# Designing a minibinder against a Pseudonocardia antibiotic biosynthesis monooxygenase

Target sequence: MNEIGAVLRIARFEVPDAAVDEFLDGLRVTHDMLGGLPGCGQNLLLEGQPGDGSTPLLTVVEWADDAAFAAARREAQRAQEAAGFSPIRTIARLGVAADAGVYRVRPWR

Starting binder sequence: DDDDDDEEIREFLEKLLEILRRALRKFVEKMDENGGKLSEEEEEEYERAMRIYAFLMYYKFSEEALNIA

This is the structural model for those sequences.
């Protein structure tokens, strides 16, 4: 088996409970689109324990390799521009704390 | 030195982001309680807070870093 290094994009959100339904609707739309792109593997939405008026969410999207990831980012940018969508303005409007990063598998051995 | 200055700036930025996020959350909660209504003064404060938060997030991240992919 030849294994090409996977690229994982992971984002964490703290979403006010009053905005969770709207925020989840947006995530569902965007991650349905991502799941249809070439080289998309895992496409997970994780929900943590709600508390103190907010709900922690985590998204994990796996891309088969660097080329698939780069192509996905280009397509995502194109889609955002076409829709007039800004992730940063949306998280600001809804009072969401957000962080995101790109990770690669680090073998245990 | 440069490492201390970078750490101090990052801590300041995180404090500002948290203050603004809490303010934005209060507006979101108020609109949820009041059927989506804010007073004109509250709307202006909400718009201002949104713009500052977005600016600081662009400073902290590029728009590409927080794009949907």
């Amino acid at each position: 088996m030849n294994e090409i290094g996977a690229v994982l994009r992971i984002a964490r959100f703290e979403v006010p409970d009053a905005a969770v339904d709207e925020f989840l609707d947006g995530l569902r739309v965007t991650h349905d689109m991502l799941g249809g792109l070439p080289g998309c593997g895992q496409n997970l939405l994780l929900e943590g324990q709600p508390g103190d008026g907010s709900t922690p969410l985590l998204t994990v999207v796996e891309w088969a390799d660097d080329a698939a990831f780069a192509a996905a980012r280009r397509e995502a940018q194109r889609a955002q521009e076409a829709a007039g969508f800004s992730p940063i303005r949306t998280i600001a409007r809804l009072g969401v704390a957000a962080d995101a990063g790109v990770y690669r598998v680090r073998p245990w051995r | 030195d440069d490492d201390d200055d970078d750490e101090e700036i990052r801590e300041f930025l995180e404090k500002l982001l948290e203050i603004l996020r809490r303010a934005l959350r209060k507006f979101v909660e108020k609109m949820d309680e009041n059927g989506g209504k804010l007073s004109e003064e509250e709307e202006e404060e909400y718009e201002r807070a949104m713009r500052i938060y977005a600016f600081l997030m662009y400073y902290k991240f590029s728009e590409e870093a927080l794009n949907i992919a």

All structures and binding effects described here come from computer prediction, not from laboratory measurement.

## The binder's two helices and tail

What does L24Y+E63T do to the starting binder, the first incumbent? Leu24 in helix 1 rests on target Ala92, while Glu63 in helix 2 grazes target Ser86 and Ile88. Predicted binding is greatly reduced, and the model finds no reliable placement. Tyrosine may be too bulky at 24, though either edit could be responsible.

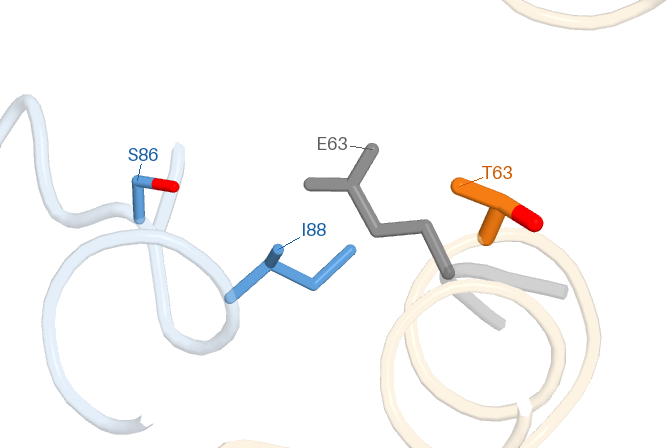
E63T near target Ser86 and Ile88, with the old side chain gray, the new one orange and target residues blue. Dashes in these pictures mark polar contacts in a single prediction; only those that persist from model to model count as bonds in the text.

How does Y46F+A54R+E64N+A65S fare? Tyr46 hydrogen-bonds to the backbone of target Arg93, Ala54 skims target Ile88 and Ala92, Glu64 forms a salt bridge with target Arg73, and the backbone of Ala65 bonds to target Arg9. The variant is predicted to destabilize the complex severely, leaving its arrangement uncertain. Losing both a hydroxyl and an acidic charge plausibly contributes.

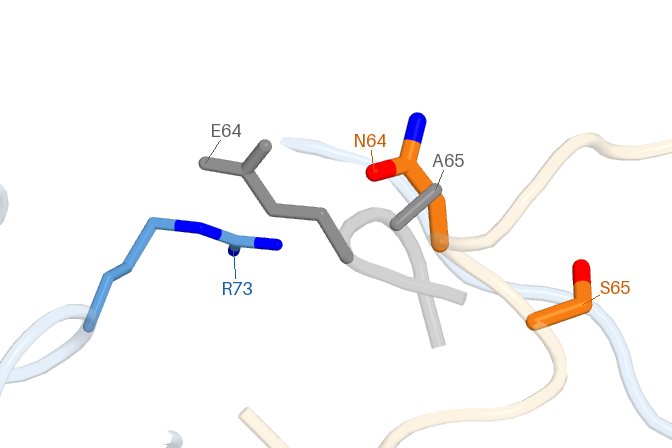
E64N and A65S, with target Arg73.

What about A54Y+E63R? Both original residues sit at the edge of contact with target Ile88. Predicted binding falls sharply, with no dependable docking. A light contact need not mean spare room, and a ring at 54 may crowd the target's helix.

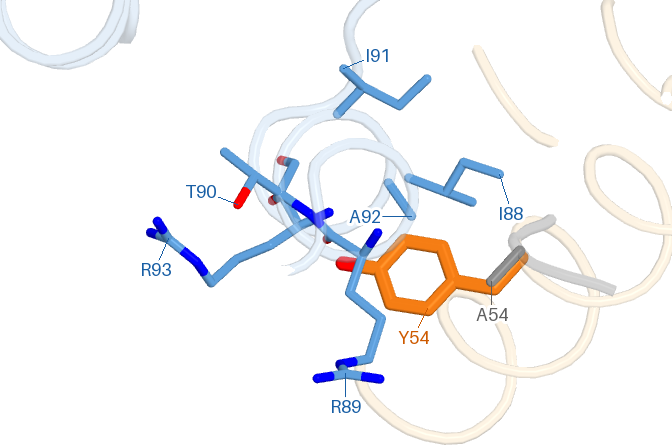
A54Y beside target residues Ile88 through Arg93.

What follows from Y53L+A69I? Tyr53 lies against target Ile91 and Ala92 and bonds to the backbone of target Val96, while the terminal Ala69 touches target Ala72 and Arg73. The pair is predicted to destabilize the complex strongly, and no convincing fit emerges. Leucine cannot make a side-chain hydrogen bond, so position 53 is a reasonable suspect.

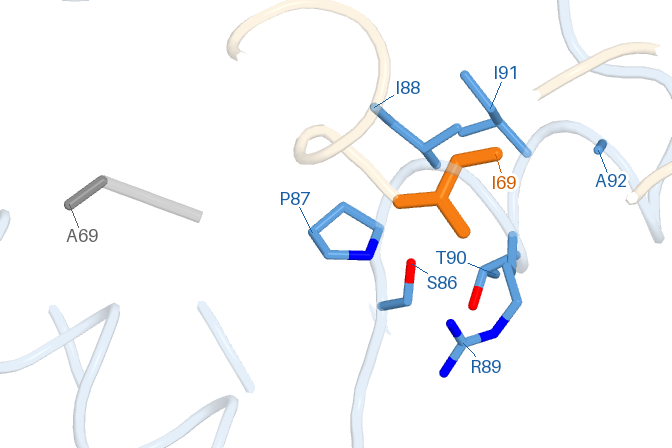
A69I with target residues Ser86 through Ala92.

How does the binder respond to R21M+M50R+A54V+L66P? Arg21 contacts target Val96 and Ala97, Met50 leans on target Arg93, and Ala54 and Leu66 lie by target Ile88. Predicted binding is much reduced, and the binder's position is unresolved. Among several possible causes, an arginine at 50 would face the target's own arginines.

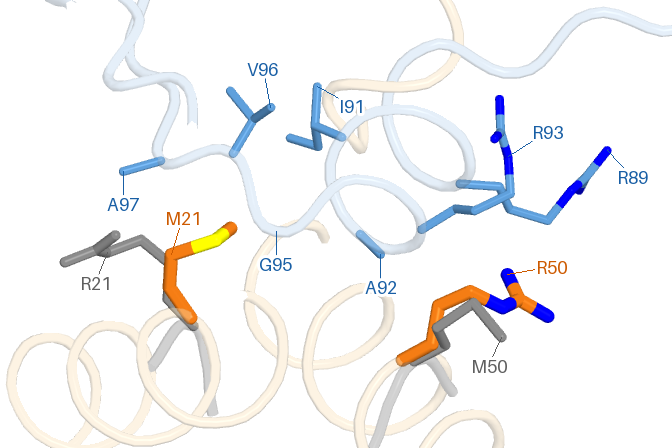
R21M and M50R, with target Arg89, Arg93, Val96 and Ala97.

And R25Q+D32K+A54Q+Y58W? Arg25 touches target Pro16 and Gly53 and bonds to the backbone of target Asp52. Asp32 meets target Ala18, Ala54 is close to target Ile88, and Tyr58 bonds to target Ser86. A large loss of binding is predicted, without a trustworthy structure. Enlarging 54 may again matter, but both helices change at once.

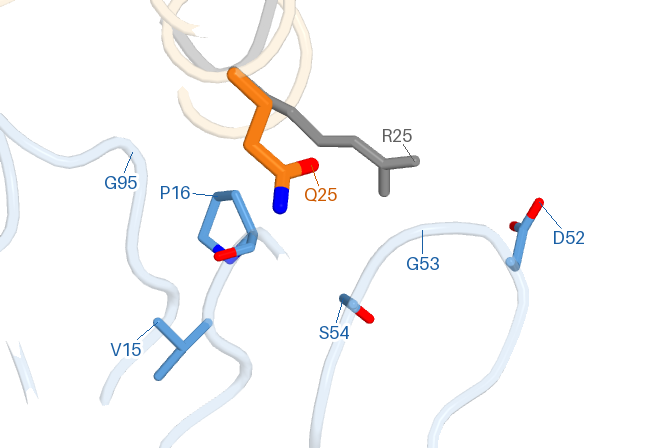
R25Q near target Pro16, Asp52 and Gly53.

## Around the target's arginines

What is the effect of E29K+M50H+E64V? Glu29 brushes target Ala18, Met50 rests on target Arg93, and Glu64 pairs with target Arg73. Predicted binding is reduced. His50 contacts target Ala92 and Arg93, but Lys29 and Val64 have no lasting partners, and binder Leu24 leaves target Ala92. The missing salt bridge may account for part of the decline.

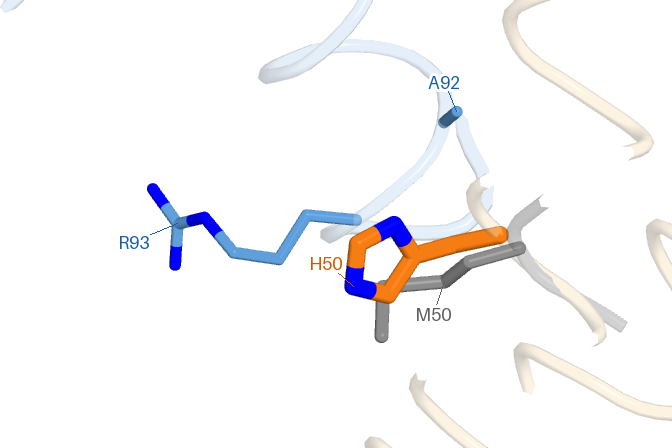
M50H with target Ala92 and Arg93.

Where does M50E+M57L+A65N lead? Met50 touches target Arg93, Met57 only skims target Ile88, Ile91 and Ala98, and the backbone of Ala65 bonds to target Arg9. This variant is predicted to stabilize the complex and becomes the incumbent. Glu50 forms a salt bridge with target Arg89 while lying against target Ala92 and Arg93, and Leu57 settles onto both isoleucines. Charge pairing and closer hydrophobic packing probably outweigh the backbone bonds lost at binder positions 65 and 68.

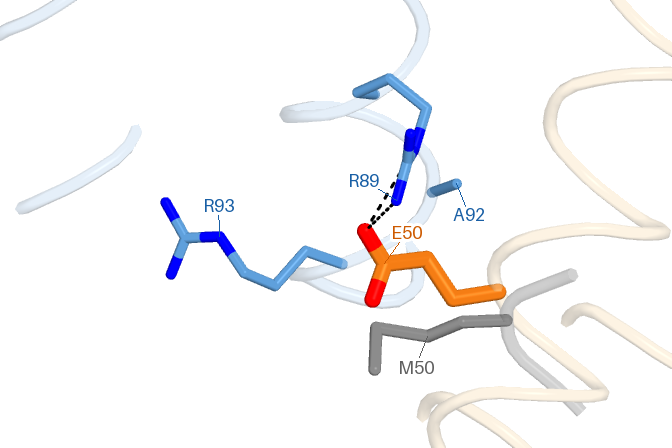
M50E with target Arg89, Ala92 and Arg93.

## The end of helix 2 and the tail

What does Y58H+L66W change? Tyr58 now rests on target Ile88, and Leu66 on target Ile88 and Ile91. Predicted binding is essentially unchanged, so the incumbent stays. His58 keeps its contact, while Trp66 lies on target Ala100 instead, apparently an even trade.

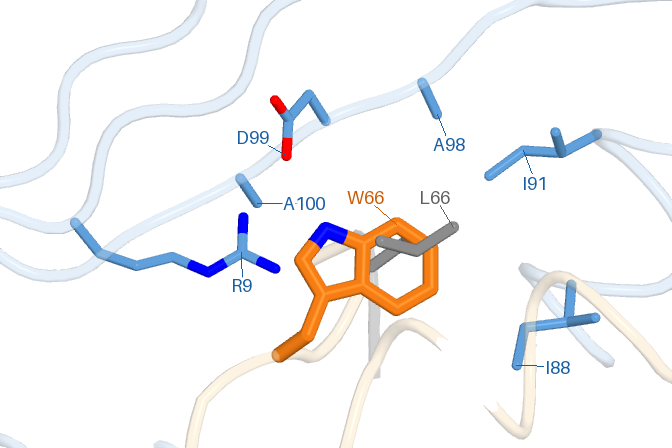
L66W among target Ile88, Ile91 and Ala100.

How does Y46D+F61W+N65F compare? Tyr46 touches and bonds to target Arg93, Phe61 lies on target Asp99, and Asn65 grazes target Arg73, Gln77 and Ile88. The edits are predicted to destabilize the complex greatly, and no clear binding mode remains. Aspartate may be too short to replace Tyr46, or the larger rings may not fit.

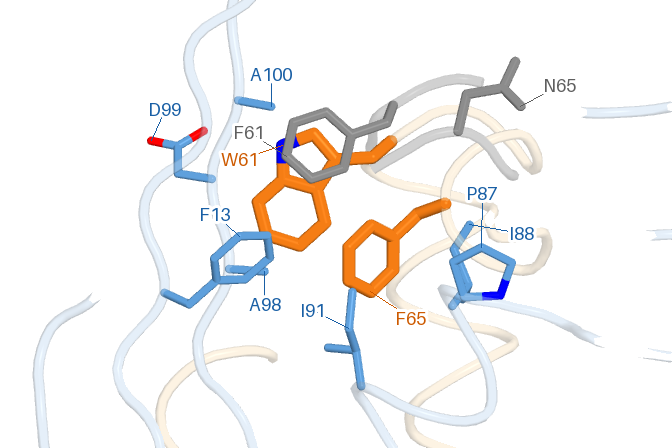
N65F and F61W near target Ile88, Ile91 and Asp99.

What happens with E29Q+Y53W+E64G+I68Q? Tyr53 contacts target Ala92 and bonds to the backbone of target Val96. Glu29 is just within reach of target Gly53, Ile68 skims target Arg9 and Gln80, and Glu64 no longer has a regular partner. Predicted binding drops steeply, and the docking is uncertain. Tryptophan probably cannot reproduce the tyrosine's bond, and glycine may loosen the helix end.

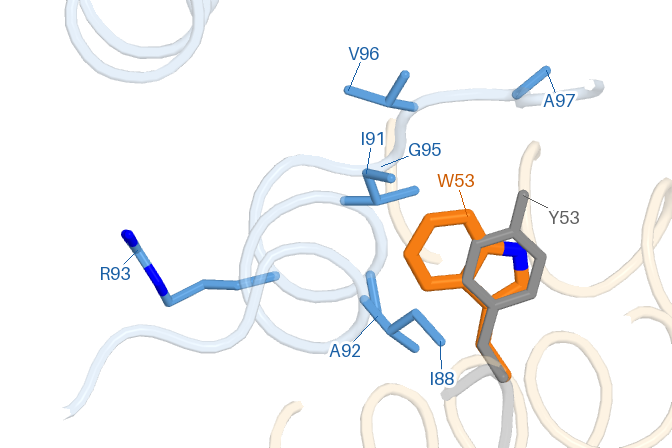
Y53W with target Ile91, Ala92 and Val96.

What comes of D32L+L66V+N67L+I68K? Asp32 touches target Ala18, Leu66 target Ile88 and Ile91, and Asn67 target Pro87, while Ile68 makes only glancing contacts. The variant is predicted to destabilize the complex. Leu32 spans target Ala18 and Ala19, but all three edited tail residues lose steady contact and binder Leu24 leaves target Ala92. The detached tail is a likely cause.

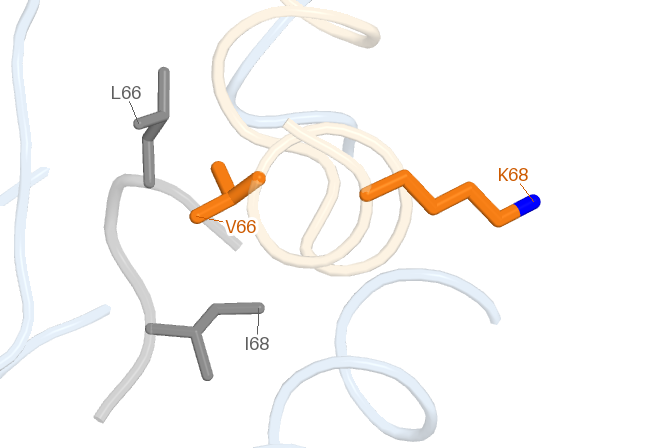
The binder edits I68K and L66V.

## Facing the target helix at Arg89

What does R21Q+E50D+Y53V+L66P bring? Arg21 lies on target Val96 and Ala97, Glu50 pairs with target Arg89, Tyr53 bonds to target Val96, and Leu66 covers target Ile88 and Ile91. Predicted binding is far weaker, with no credible placement. Aspartate keeps the charge at 50 but has less reach, and valine gives up the ring and hydroxyl at 53, so several losses may add up.

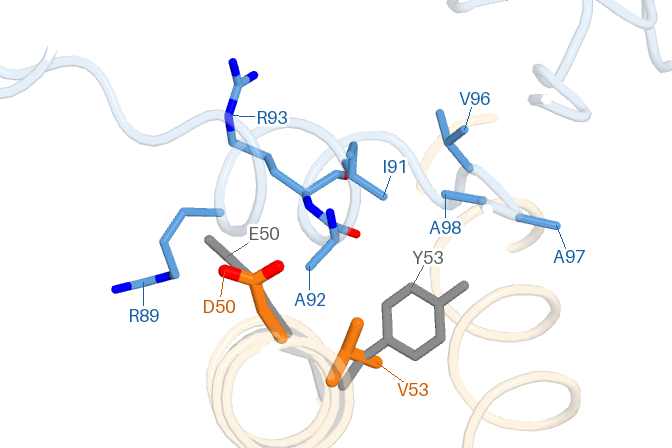
E50D and Y53V, with target Arg89, Ala92 and Val96.

How does E47K+A49I+R51D+A69I turn out? Glu47 and Ala49 have no consistent target contact, Arg51 is near target Arg89, and Ala69 brushes target Arg9 and Leu34. Predicted binding is improved, making this the new incumbent. Asp51 adds a second salt bridge to target Arg89, and Ile69 nestles among target Phe23, Leu27, Pro87 and Ile91. Binder Lys60 also gains a bond to the backbone of target Ala98.

These gains seem to outweigh placing Lys47 near the like-charged target Arg89, while Ile49 stays out of contact. A69I also appeared earlier alongside Y53L, which suggests that the earlier loss came from Y53L or that Ile69 depends on its surroundings.

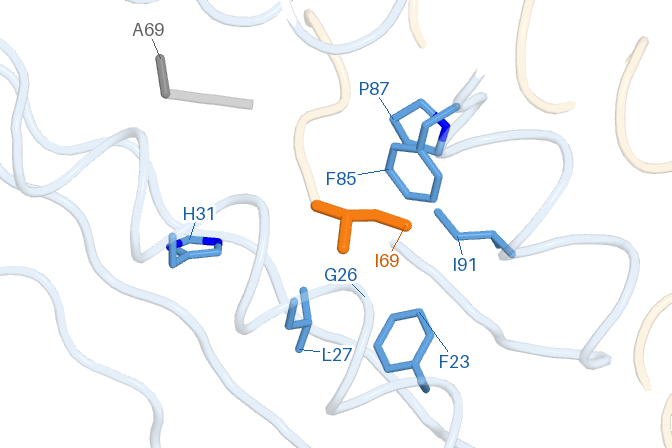
A69I among target Phe23, Leu27, Phe85, Pro87 and Ile91.

## The hydrophobic patch around target Ile91

What does L17M+I68P do? Leu17 has no steady target contact, and Ile68 rests on target Arg9 and Arg73. The pair is predicted to stabilize the complex and takes over as incumbent. Pro68 lies against target Pro87, Ile88 and Ile91, and its backbone bonds to target Arg9. Met17 remains out of contact, so the likelier explanation is that proline's rigid ring holds the tail in a suitable shape.

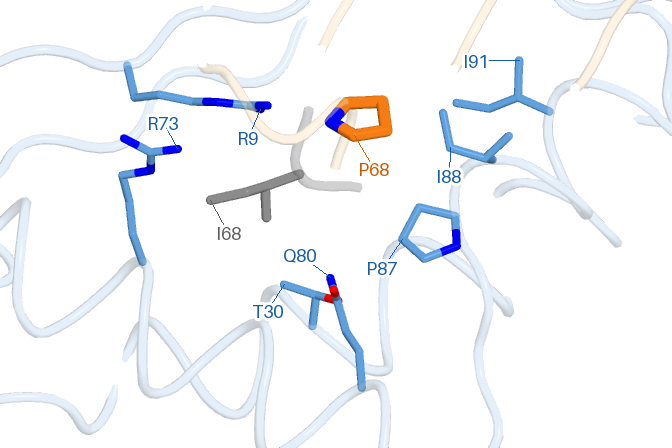
I68P with target Arg9, Pro87, Ile88 and Ile91.

What about L57Y+F61R? Leu57 covers target Ile88, Ile91 and Ala92, and Phe61 covers target Ala98 and Asp99. Predicted binding is greatly reduced. Tyr57 keeps the isoleucine contacts and bonds to the backbone of target Ala98, but Arg61 finds no stable partner. Binder Tyr53 and Lys60 both lose their bonds to the target backbone, suggesting that one new hydrogen bond does not repay the disruption nearby.

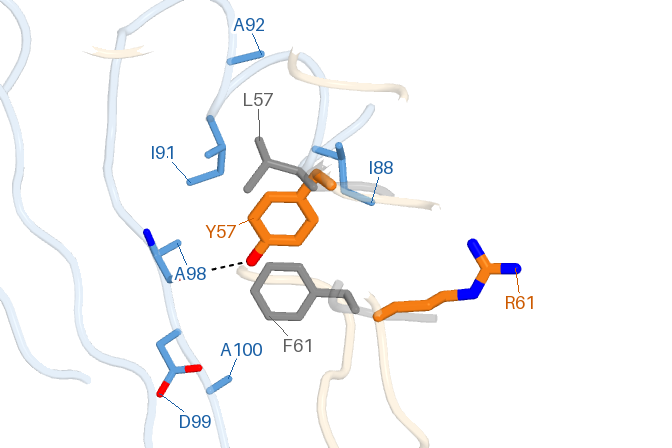
L57Y and F61R near target Ile88, Ile91, Ala98 and Asp99.

How does D32A+L57I+N67Q+I69F perform? Asp32 touches target Ala18, Leu57 sits on target Ile88, Ile91 and Ala92, and the backbone of Asn67 bonds to target Arg9. Ile69 now fills a pocket that includes target Phe13, Phe23, Leu27 and Phe85. Predicted binding is about the same, and the incumbent is kept. Phe69 occupies that pocket, Ile57 retains both isoleucine contacts, and Gln67 adds a bond to target Gln77, while Ala32 scarcely reaches the target. Preserving hydrophobic character appears sufficient here.

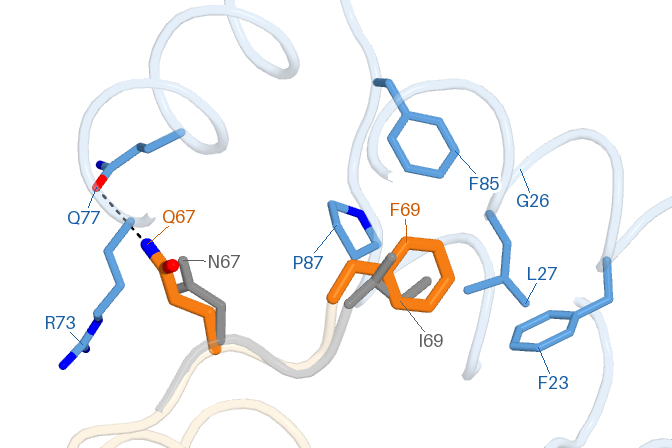
I69F and N67Q, with target Phe23, Leu27, Gln77 and Phe85.

What is the result of D5L+L57I? Asp5 has no regular contact with the target, and Leu57 lies on target Ile88, Ile91 and Ala92. Predicted binding is effectively unchanged, and neither edit is carried forward. Leu5 stays out of contact and Ile57 again meets both isoleucines, so either leucine or isoleucine seems acceptable at 57.

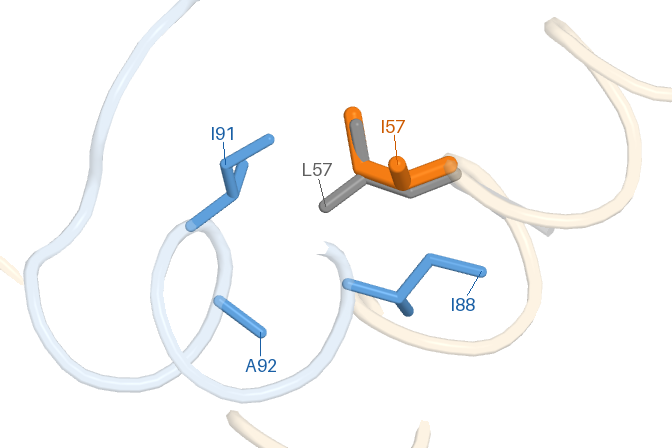
L57I with target Ile88, Ile91 and Ala92.

How does Y46S+E50A+L57H+I69T fare? Tyr46 bonds to target Arg93, Glu50 pairs with target Arg89, Leu57 covers target Ile88 and Ile91, and Ile69 fills the pocket by target Phe23. The variant is predicted to destabilize the complex severely, and the model cannot place it reliably. Shortening two side chains and making two hydrophobic ones polar probably weakens several anchors together.

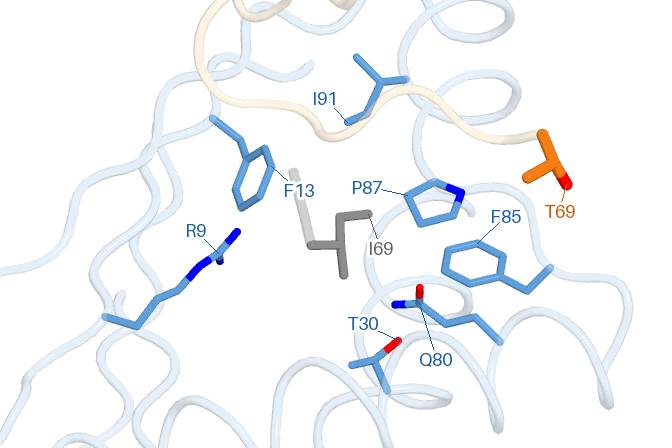
I69T among target Phe13, Thr30, Phe85, Pro87 and Ile91.

## The whole interface

The best design carries M50E+M57L+A65N, E47K+A49I+R51D+A69I and L17M+I68P. Its predicted binding is greatly improved over the start, and its interface is modelled with confidence.

Final binder sequence: DDDDDDEEIREFLEKLMEILRRALRKFVEKMDENGGKLSEEEEEEYKRIEDIYAFLLYYKFSEENLNPI

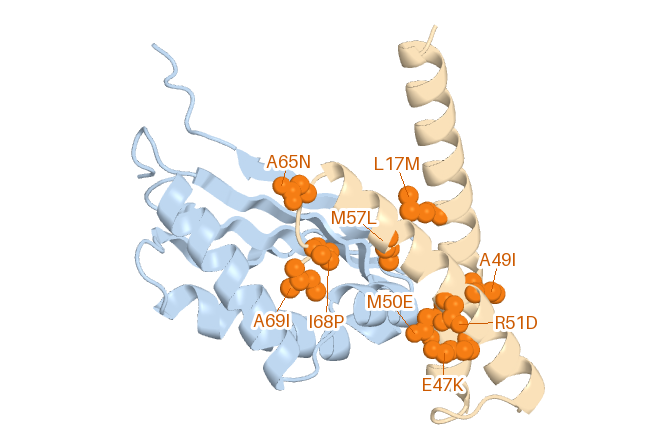
The final complex, with the target pale blue, the binder pale orange and side chains that differ from the start as orange spheres.

Because edits always came in groups, preferences at single positions are inferences. The predictions favor a binder whose second helix offers acidic side chains, Glu50 and Asp51, to target Arg89, and leucine or isoleucine at 57 to target Ile88 and Ile91. In the tail they favor proline at 68, followed by isoleucine or phenylalanine in the pocket lined by target Phe13, Phe23, Leu27 and Phe85. Helix 1 adds contacts around target Pro16, Ala18 and Leu94 through Ala97.

The predictions also favor keeping binder Tyr46 and Tyr53, which bond to the target backbone, along with Phe61 and the small Ala54. Every variant that replaces one of these has much weaker predicted binding. They argue against a positive charge at 50, polar replacements at 57 and 69, and tail edits that pull it away from the target.